Charged and nonpolar side chains lie close together on this site, so a binder has to cover greasy surface without stranding the polar groups beside it. The target is a helix-turn-helix transcriptional regulator from Vibrio, possibly a single domain of it, and the binder is a 116-residue nanobody. The structures and binding effects described here may be plausible, but all are computed and none is measured.

Target sequence: MLVNQNPKGGFGYLFPELTEKQYFVLMHFSNGTAIQQIANMSGVSEPAIRKQMDAIRTKYDCASSSDLRSIYISRTNTAIGEAIFHLMPIK

Starting nanobody: QVQLVESGGGLVQPGGRLRLSCAASGFTSSLLYMQWYRQSPGTERELVAAINSSGSSIDYGDSVKGRFTISRDNAKTTVYLEMNSLKPEDTATYYCSATSVYRLYWGRGTQVTVSS

The predicted pose of the binder on its target:
Amino acid sequence: MLVNQNPKGGFGYLFPELTEKQYFVLMHFSNGTAIQQIANMSGVSEPAIRKQMDAIRTKYDCASSSDLRSIYISRTNTAIGEAIFHLMPIK
Amino acid sequence: QVQLVESGGGLVQPGGRLRLSCAASGFTSSLLYMQWYRQSPGTERELVAAINSSGSSIDYGDSVKGRFTISRDNAKTTVYLEMNSLKPEDTATYYCSATSVYRLYWGRGTQVTVSS
Repeated sequence: MLVNQNPKGGFGYLFPELTEKQYFVLMHFSNGTAIQQIANMSGVSEPAIRKQMDAIRTKYDCASSSDLRSIYISRTNTAIGEAIFHLMPIK
Repeated sequence: QVQLVESGGGLVQPGGRLRLSCAASGFTSSLLYMQWYRQSPGTERELVAAINSSGSSIDYGDSVKGRFTISRDNAKTTVYLEMNSLKPEDTATYYCSATSVYRLYWGRGTQVTVSS
């Protein structure tokens, strides 16, 4: 299995099921950025951002936005932990 | 531990059909999203089809819309890919992928070859 590109940047390669726009919204939302600010950063309306979040919730069958944060944090922290373990001196 | 096992690949003539299966086992957490990707030598990996846990969200790659159908047997955590009207350009290694809250999982892949 090769990851040979990361067009989304950051942890985007961990979320192949998301579009670039969806990953951007999820990443900023999960890091505590307010919906209004995400909309401003994207040059779109707040309803457009909420529509993107609804699409993400549908992909994951989630009932709430807090579930989305949990998914993002759990997946990224797991990847970080695994990466750090591979860098640790053994013995 | 989570294991994804693909099956159903093989050699088929143009216009033929195949059914791929991906059996998921060893889960300690729910699978949120399951996908099929394919890759030919010298190309980037391409989304073929994807389905969420409930089946309410289904996506297809543009090149396979209308010819391929993804479905899911939630009782057995198995995902299927029905491939109809196969073309030589569908020749690739097909990989099953699954996401949980914690991780992205990949299968080892199954070869599909469409040739006279």

Numbering runs sequentially along each chain and follows no antibody scheme. In the starting model, CDR1 lies against target E17, K59, Y60 and I71, CDR2 hydrogen-bonds to target T58 and D61, and CDR3 runs past target P16, I71, S74, R75 and E82. The framework reaches the target's N-terminal region. Every edit is in the nanobody, and each candidate is compared with the parent, the best design up to that point.

## Candidate 1

Y102N leaves predicted affinity about level. The CDR3 tyrosine rests against target S74, and asparagine does the same, so this contact does not seem to need an aromatic ring. The starting design remains the parent.

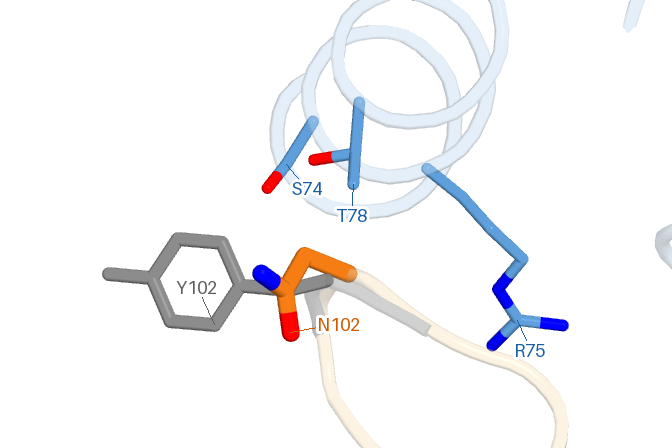
Y102N beside target S74, R75 and T78, with the old side chain gray, the new one orange and target residues blue. Dashes in these pictures mark polar contacts in a single prediction; the discussion ignores those that don't recur across predictions.

## Candidate 2

N52W/Y102S ranks lower. In the parent, N52 of CDR2 hydrogen-bonds to the backbone of target T58 and leans on target K59, while Y102 meets target S74. The candidate cannot be placed reliably on the target. Tryptophan may be too bulky for the asparagine's niche, though the serine could also contribute.

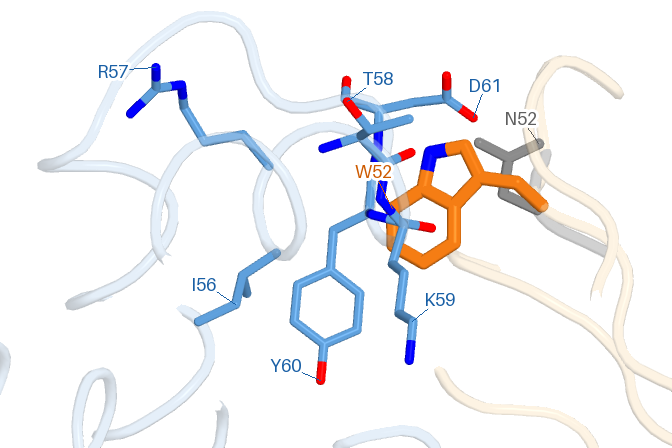
N52W, with the variant laid onto the parent's pose, near target T58, K59, Y60 and D61.

## Candidate 3

Y33F/S54F is predicted to diminish binding. Y33 of CDR1 lies against target E17 and K59, and S54 of CDR2 hydrogen-bonds to target D61 through both backbone and side chain. Each edit removes a hydroxyl, but only the serine's has a modelled bond to lose. That is a possible cause, although the new complex is too uncertain to show it.

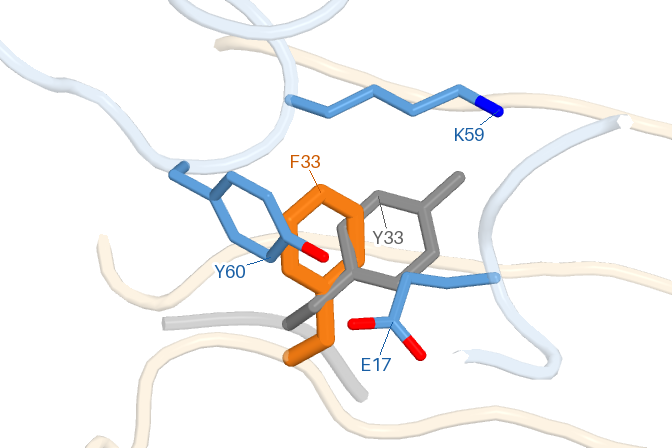
Y33F near target E17, K59 and Y60.

## Candidate 4

Y33L/S53P is predicted to be tolerated, with no clear gain. Leucine keeps the tyrosine's contacts with target E17 and K59. Proline has no backbone NH to donate, and the hydrogen bond from position 53 in CDR2 to target D61 gives way to simple packing. Neither the ring at 33 nor this bond appears essential, and the parent stays.

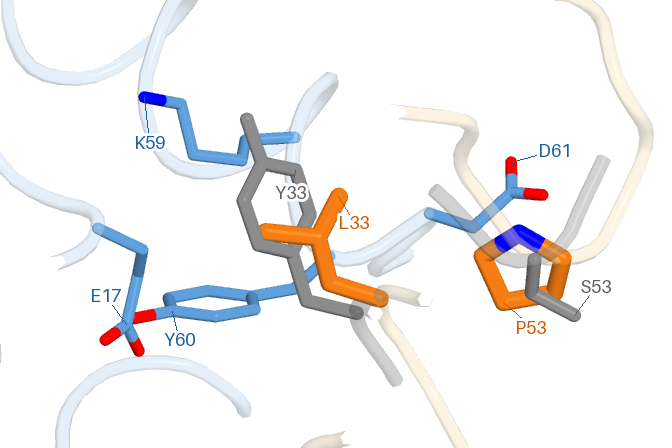
Y33L and S53P with target E17, K59, Y60 and D61.

## Candidate 5

With S54R, predicted affinity decreases. Arginine might look like a natural partner for target D61, yet the serine's two hydrogen bonds give way to a model with no dependable binding geometry. The loss belongs to this edit alone. It suggests that a short hydroxyl side chain fits the carboxylate in a way that a long, flexible cation cannot.

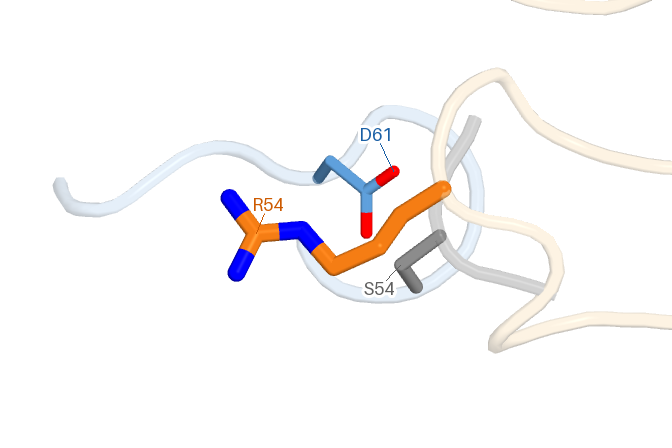
S54R beside target D61.

## Candidate 6

N52Q/R103S is predicted to be damaging. Glutamine keeps the amide but extends it by one carbon, which could spoil the bond to the backbone of target T58. Serine cannot make the salt bridge that R103 of CDR3 forms with target E82. With no trustworthy model of the complex, the two effects cannot be separated.

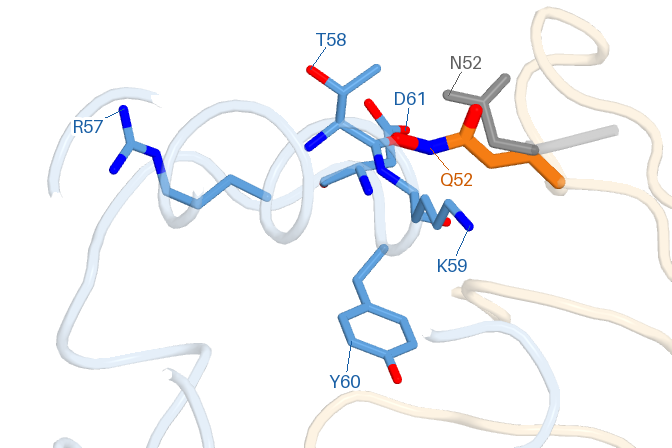
N52Q near target T58, K59, Y60 and D61.

## Candidate 7

L32Y/L104I ranks alongside the parent. Tyrosine at 32 in CDR1 covers target Y60 and I71, as leucine does. At 104 in CDR3, isoleucine keeps target P16 and adds target L14 and R75, while nanobody N52 picks up target D61. The wider contact brings no predicted benefit, and neither edit is kept.

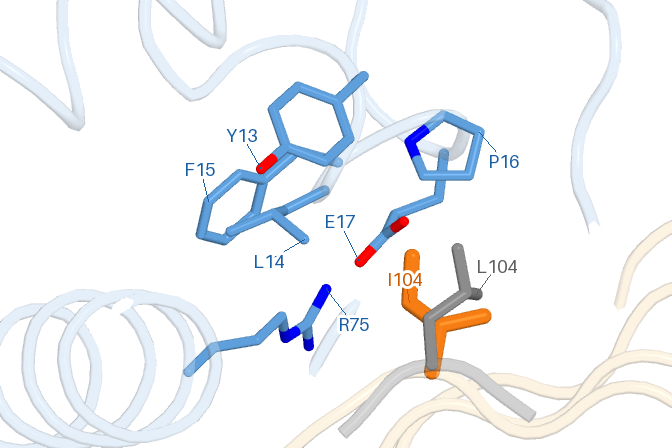
L104I among target L14, P16 and R75.

## Candidate 8

Predicted affinity decreases with Y33D/N52F, and the nanobody's placement becomes uncertain. Aspartate puts a negative charge where the tyrosine touches target E17 as well as target K59. Phenylalanine has no side-chain group to bond with the backbone of target T58. Either change could account for the loss.

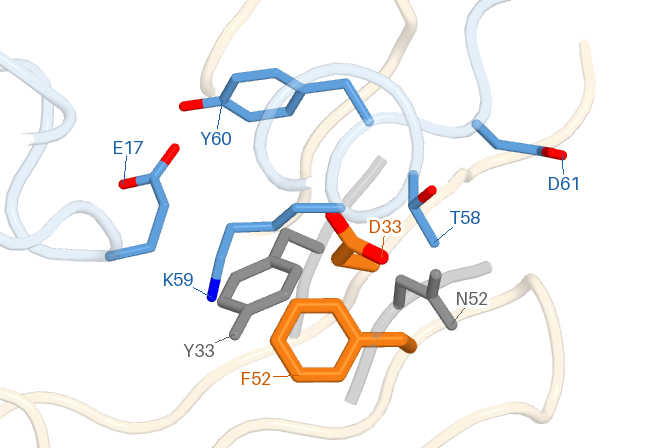
N52F and Y33D with target E17, T58, K59 and D61.

## Candidate 9

Y33F/T99S makes little difference to predicted binding. Phenylalanine still meets target E17 and K59, so the tyrosine hydroxyl looks dispensable. In CDR3, T99 rests on target R75, whereas the smaller serine only grazes R75 and target E17. Nanobody Y102 gains a backbone hydrogen bond to target T78, which may compensate. The parent is unchanged.

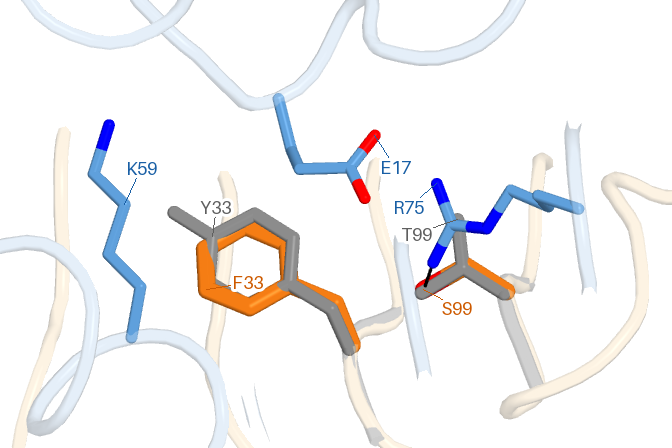
Y33F and T99S with target E17, K59 and R75.

## Candidate 10

N52Y/R103T ranks below the parent and yields no convincing complex. A large ring replaces the amide that bonds to target T58, and threonine removes the charge that pairs with target E82. The result resembles those of the earlier pairs that replace N52, but again a second edit could share the responsibility.

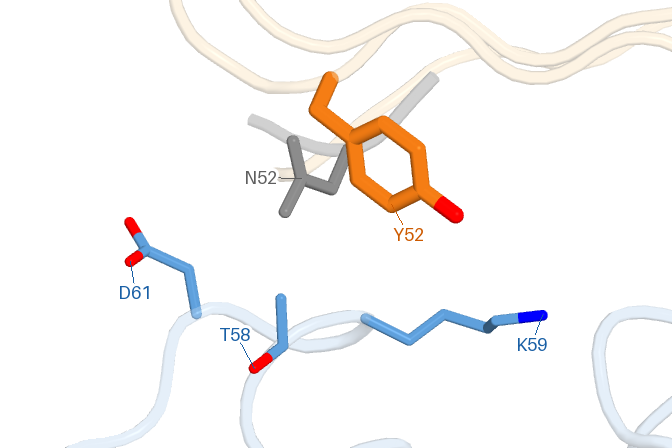
N52Y near target T58, K59 and D61.

## Candidate 11

Y33F/S56D is predicted to weaken binding. S56 of CDR2 only brushes target T58 and D61, and an aspartate there might be repelled by D61. That fits the tolerance of Y33F in candidate 9, but it remains an inference, since S56D is not tested alone and the new contacts cannot be read reliably.

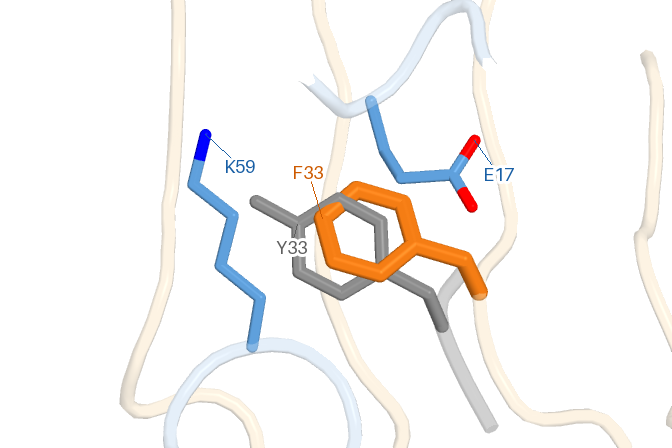
Y33F beside target E17 and K59.

## Candidate 12

S100T/L104P is predicted to boost binding. In CDR3, threonine preserves the serine's backbone hydrogen bond to target R75, and proline extends the leucine's contact with target P16 to target L14. Nanobody W106 gains target P16 and N52 gains target D61, while L32 loses target I71 and T99 loses target R75.

Both new residues restrict backbone motion, so they may hold the loop in a suitable shape. Reaching target L14 is unlikely to be the whole explanation, because isoleucine does so in candidate 7 with no net gain. The pair is carried forward as the new parent.

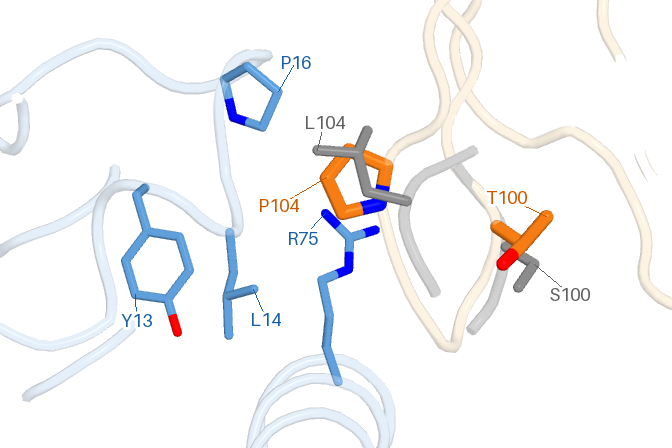
L104P and S100T with target Y13, L14, P16 and R75.

## Candidate 13

Predicted affinity increases with S30R/R103A. S30 of CDR1 has no steady target contact, while arginine just reaches target Y60 and D61. In this parent, R103 only skims target R75 and E82, without its original salt bridge, and alanine keeps a faint contact with R75. Nanobody S53 adds packing against target D61.

Moving positive charge away from target R75 and toward target D61 may help, but such light contacts explain little. Both edits pass into the parent.

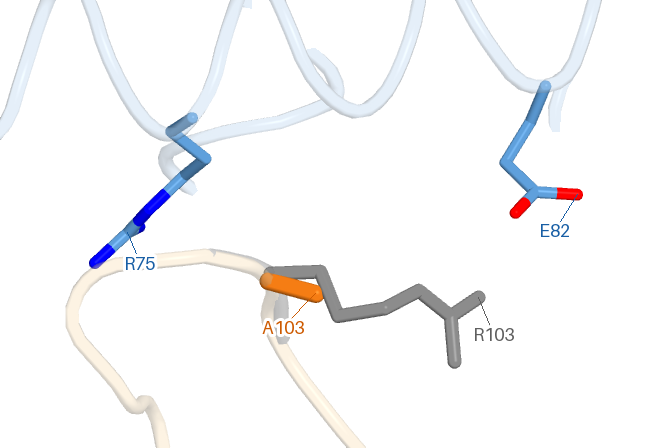
R103A near target R75 and E82.

## Candidate 14

Y33L/N52Y ranks far lower, with no well-defined complex. In this parent, N52 hydrogen-bonds to target D61 as well as to the T58 backbone, and packs against target K59 and D61. A tyrosine is unlikely to reproduce that compact network. Y33L keeps its contacts with target E17 and K59 in candidate 4, so suspicion falls on position 52, although the background differs.

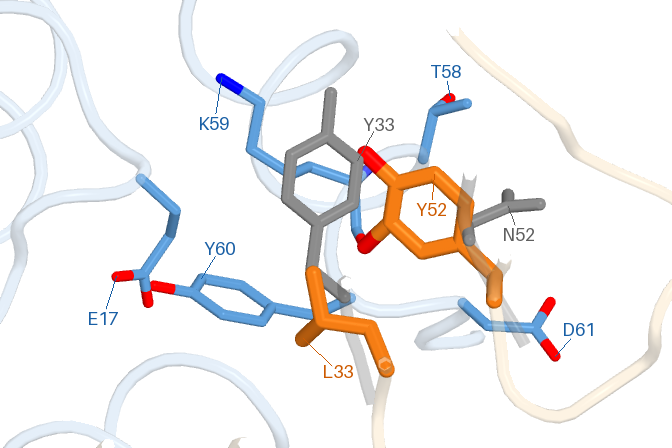
N52Y and Y33L with target E17, T58, K59 and D61.

## Candidate 15

S53N/T99W is predicted to be severely damaging. In the parent, S53 touches target D61 and bonds to it through the backbone, and T99 sits against target E17. Tryptophan may overcrowd that spot, and asparagine could disturb the CDR2 turn. The model settles on no clear arrangement, leaving both explanations open.

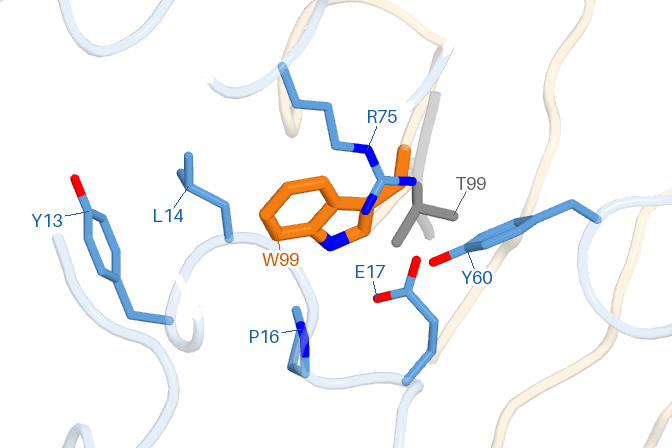
T99W among target L14, P16, E17 and R75.

## Candidate 16

With Y33R/S56R, predicted affinity decreases sharply. R33 still lies against target E17 and K59, but brings its positive charge close to the lysine's. R56 has no steady contact, where serine lightly touches target D61. Nanobody N52 loses target K59, and S53 trades packing on target D61 for a hydrogen bond. L32 regains target I71 and S57 meets target T58. Repulsion at 33 is a plausible cause, though the edit at 56 may contribute.

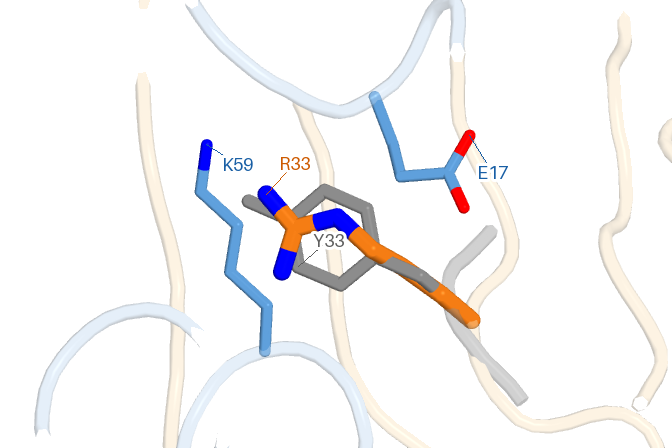
Y33R beside target E17 and K59.

## Candidate 17

Y33S is predicted to be advantageous. Serine keeps the contact with target E17 and gives up the one with target K59. Nanobody L32 gains packing on target I71, Y37 on target P16 and E44 on target Q5. At target D61, N52 loses its packing, and S53 loses both its packing and its backbone bond.

A small, neutral side chain may leave the two target charges more room and let the nanobody settle differently. That would fit the level results with phenylalanine and leucine, both still bulky, in candidates 4 and 9. The edit is kept.

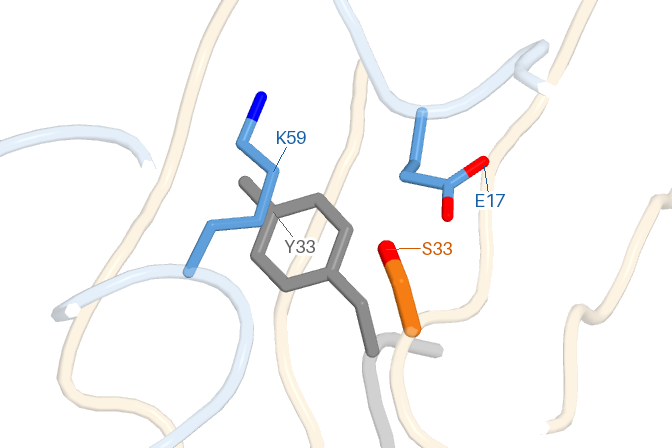
Y33S beside target E17 and K59.

## The final design

Candidate 17 is the best design overall and ranks far above the start, with a confidently predicted interface. It carries S30R/Y33S/S100T/R103A/L104P.

Final nanobody: QVQLVESGGGLVQPGGRLRLSCAASGFTSRLLSMQWYRQSPGTERELVAAINSSGSSIDYGDSVKGRFTISRDNAKTTVYLEMNSLKPEDTATYYCSATTVYAPYWGRGTQVTVSS

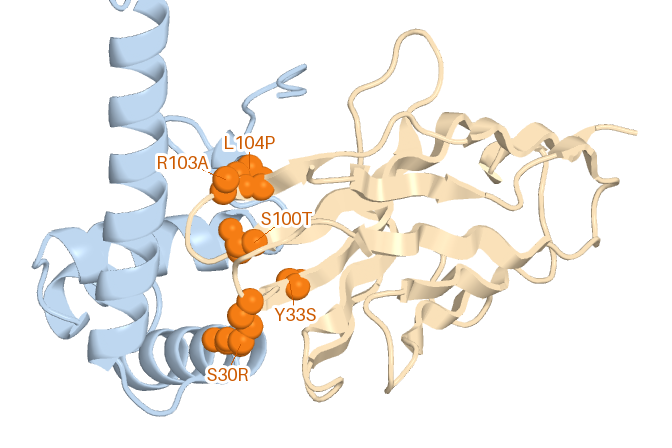
The whole final complex, with the target pale blue, the nanobody pale orange and side chains that differ from the start as orange spheres.

## What the target wants

At target T58 and D61, the predictions favor short polar side chains in CDR2. Nanobody N52 bonds to both residues and S54 bonds twice to D61. Nearby, nanobody D59 forms a salt bridge with target K59. Around target E17, they favor a small neutral residue at 33, alongside Q35 and a hydrogen-bonding T99.

CDR3 holds target R75 through the backbones of T100 and V101. Nonpolar side chains cover the greasy patches: L32 and V101 meet target I71, P104 meets target L14 and P16, and framework W106 meets target L2 and P16. Framework Y37 adds a bond to the P16 backbone. Position 102 accepts asparagine as well as tyrosine, and the starting salt bridge to target E82 appears dispensable.

The predictions argue directly against arginine at 54. They also discourage larger residues at 52, charges at 33 or 56, phenylalanine at 54 and tryptophan at 99, although those warnings rest on paired edits.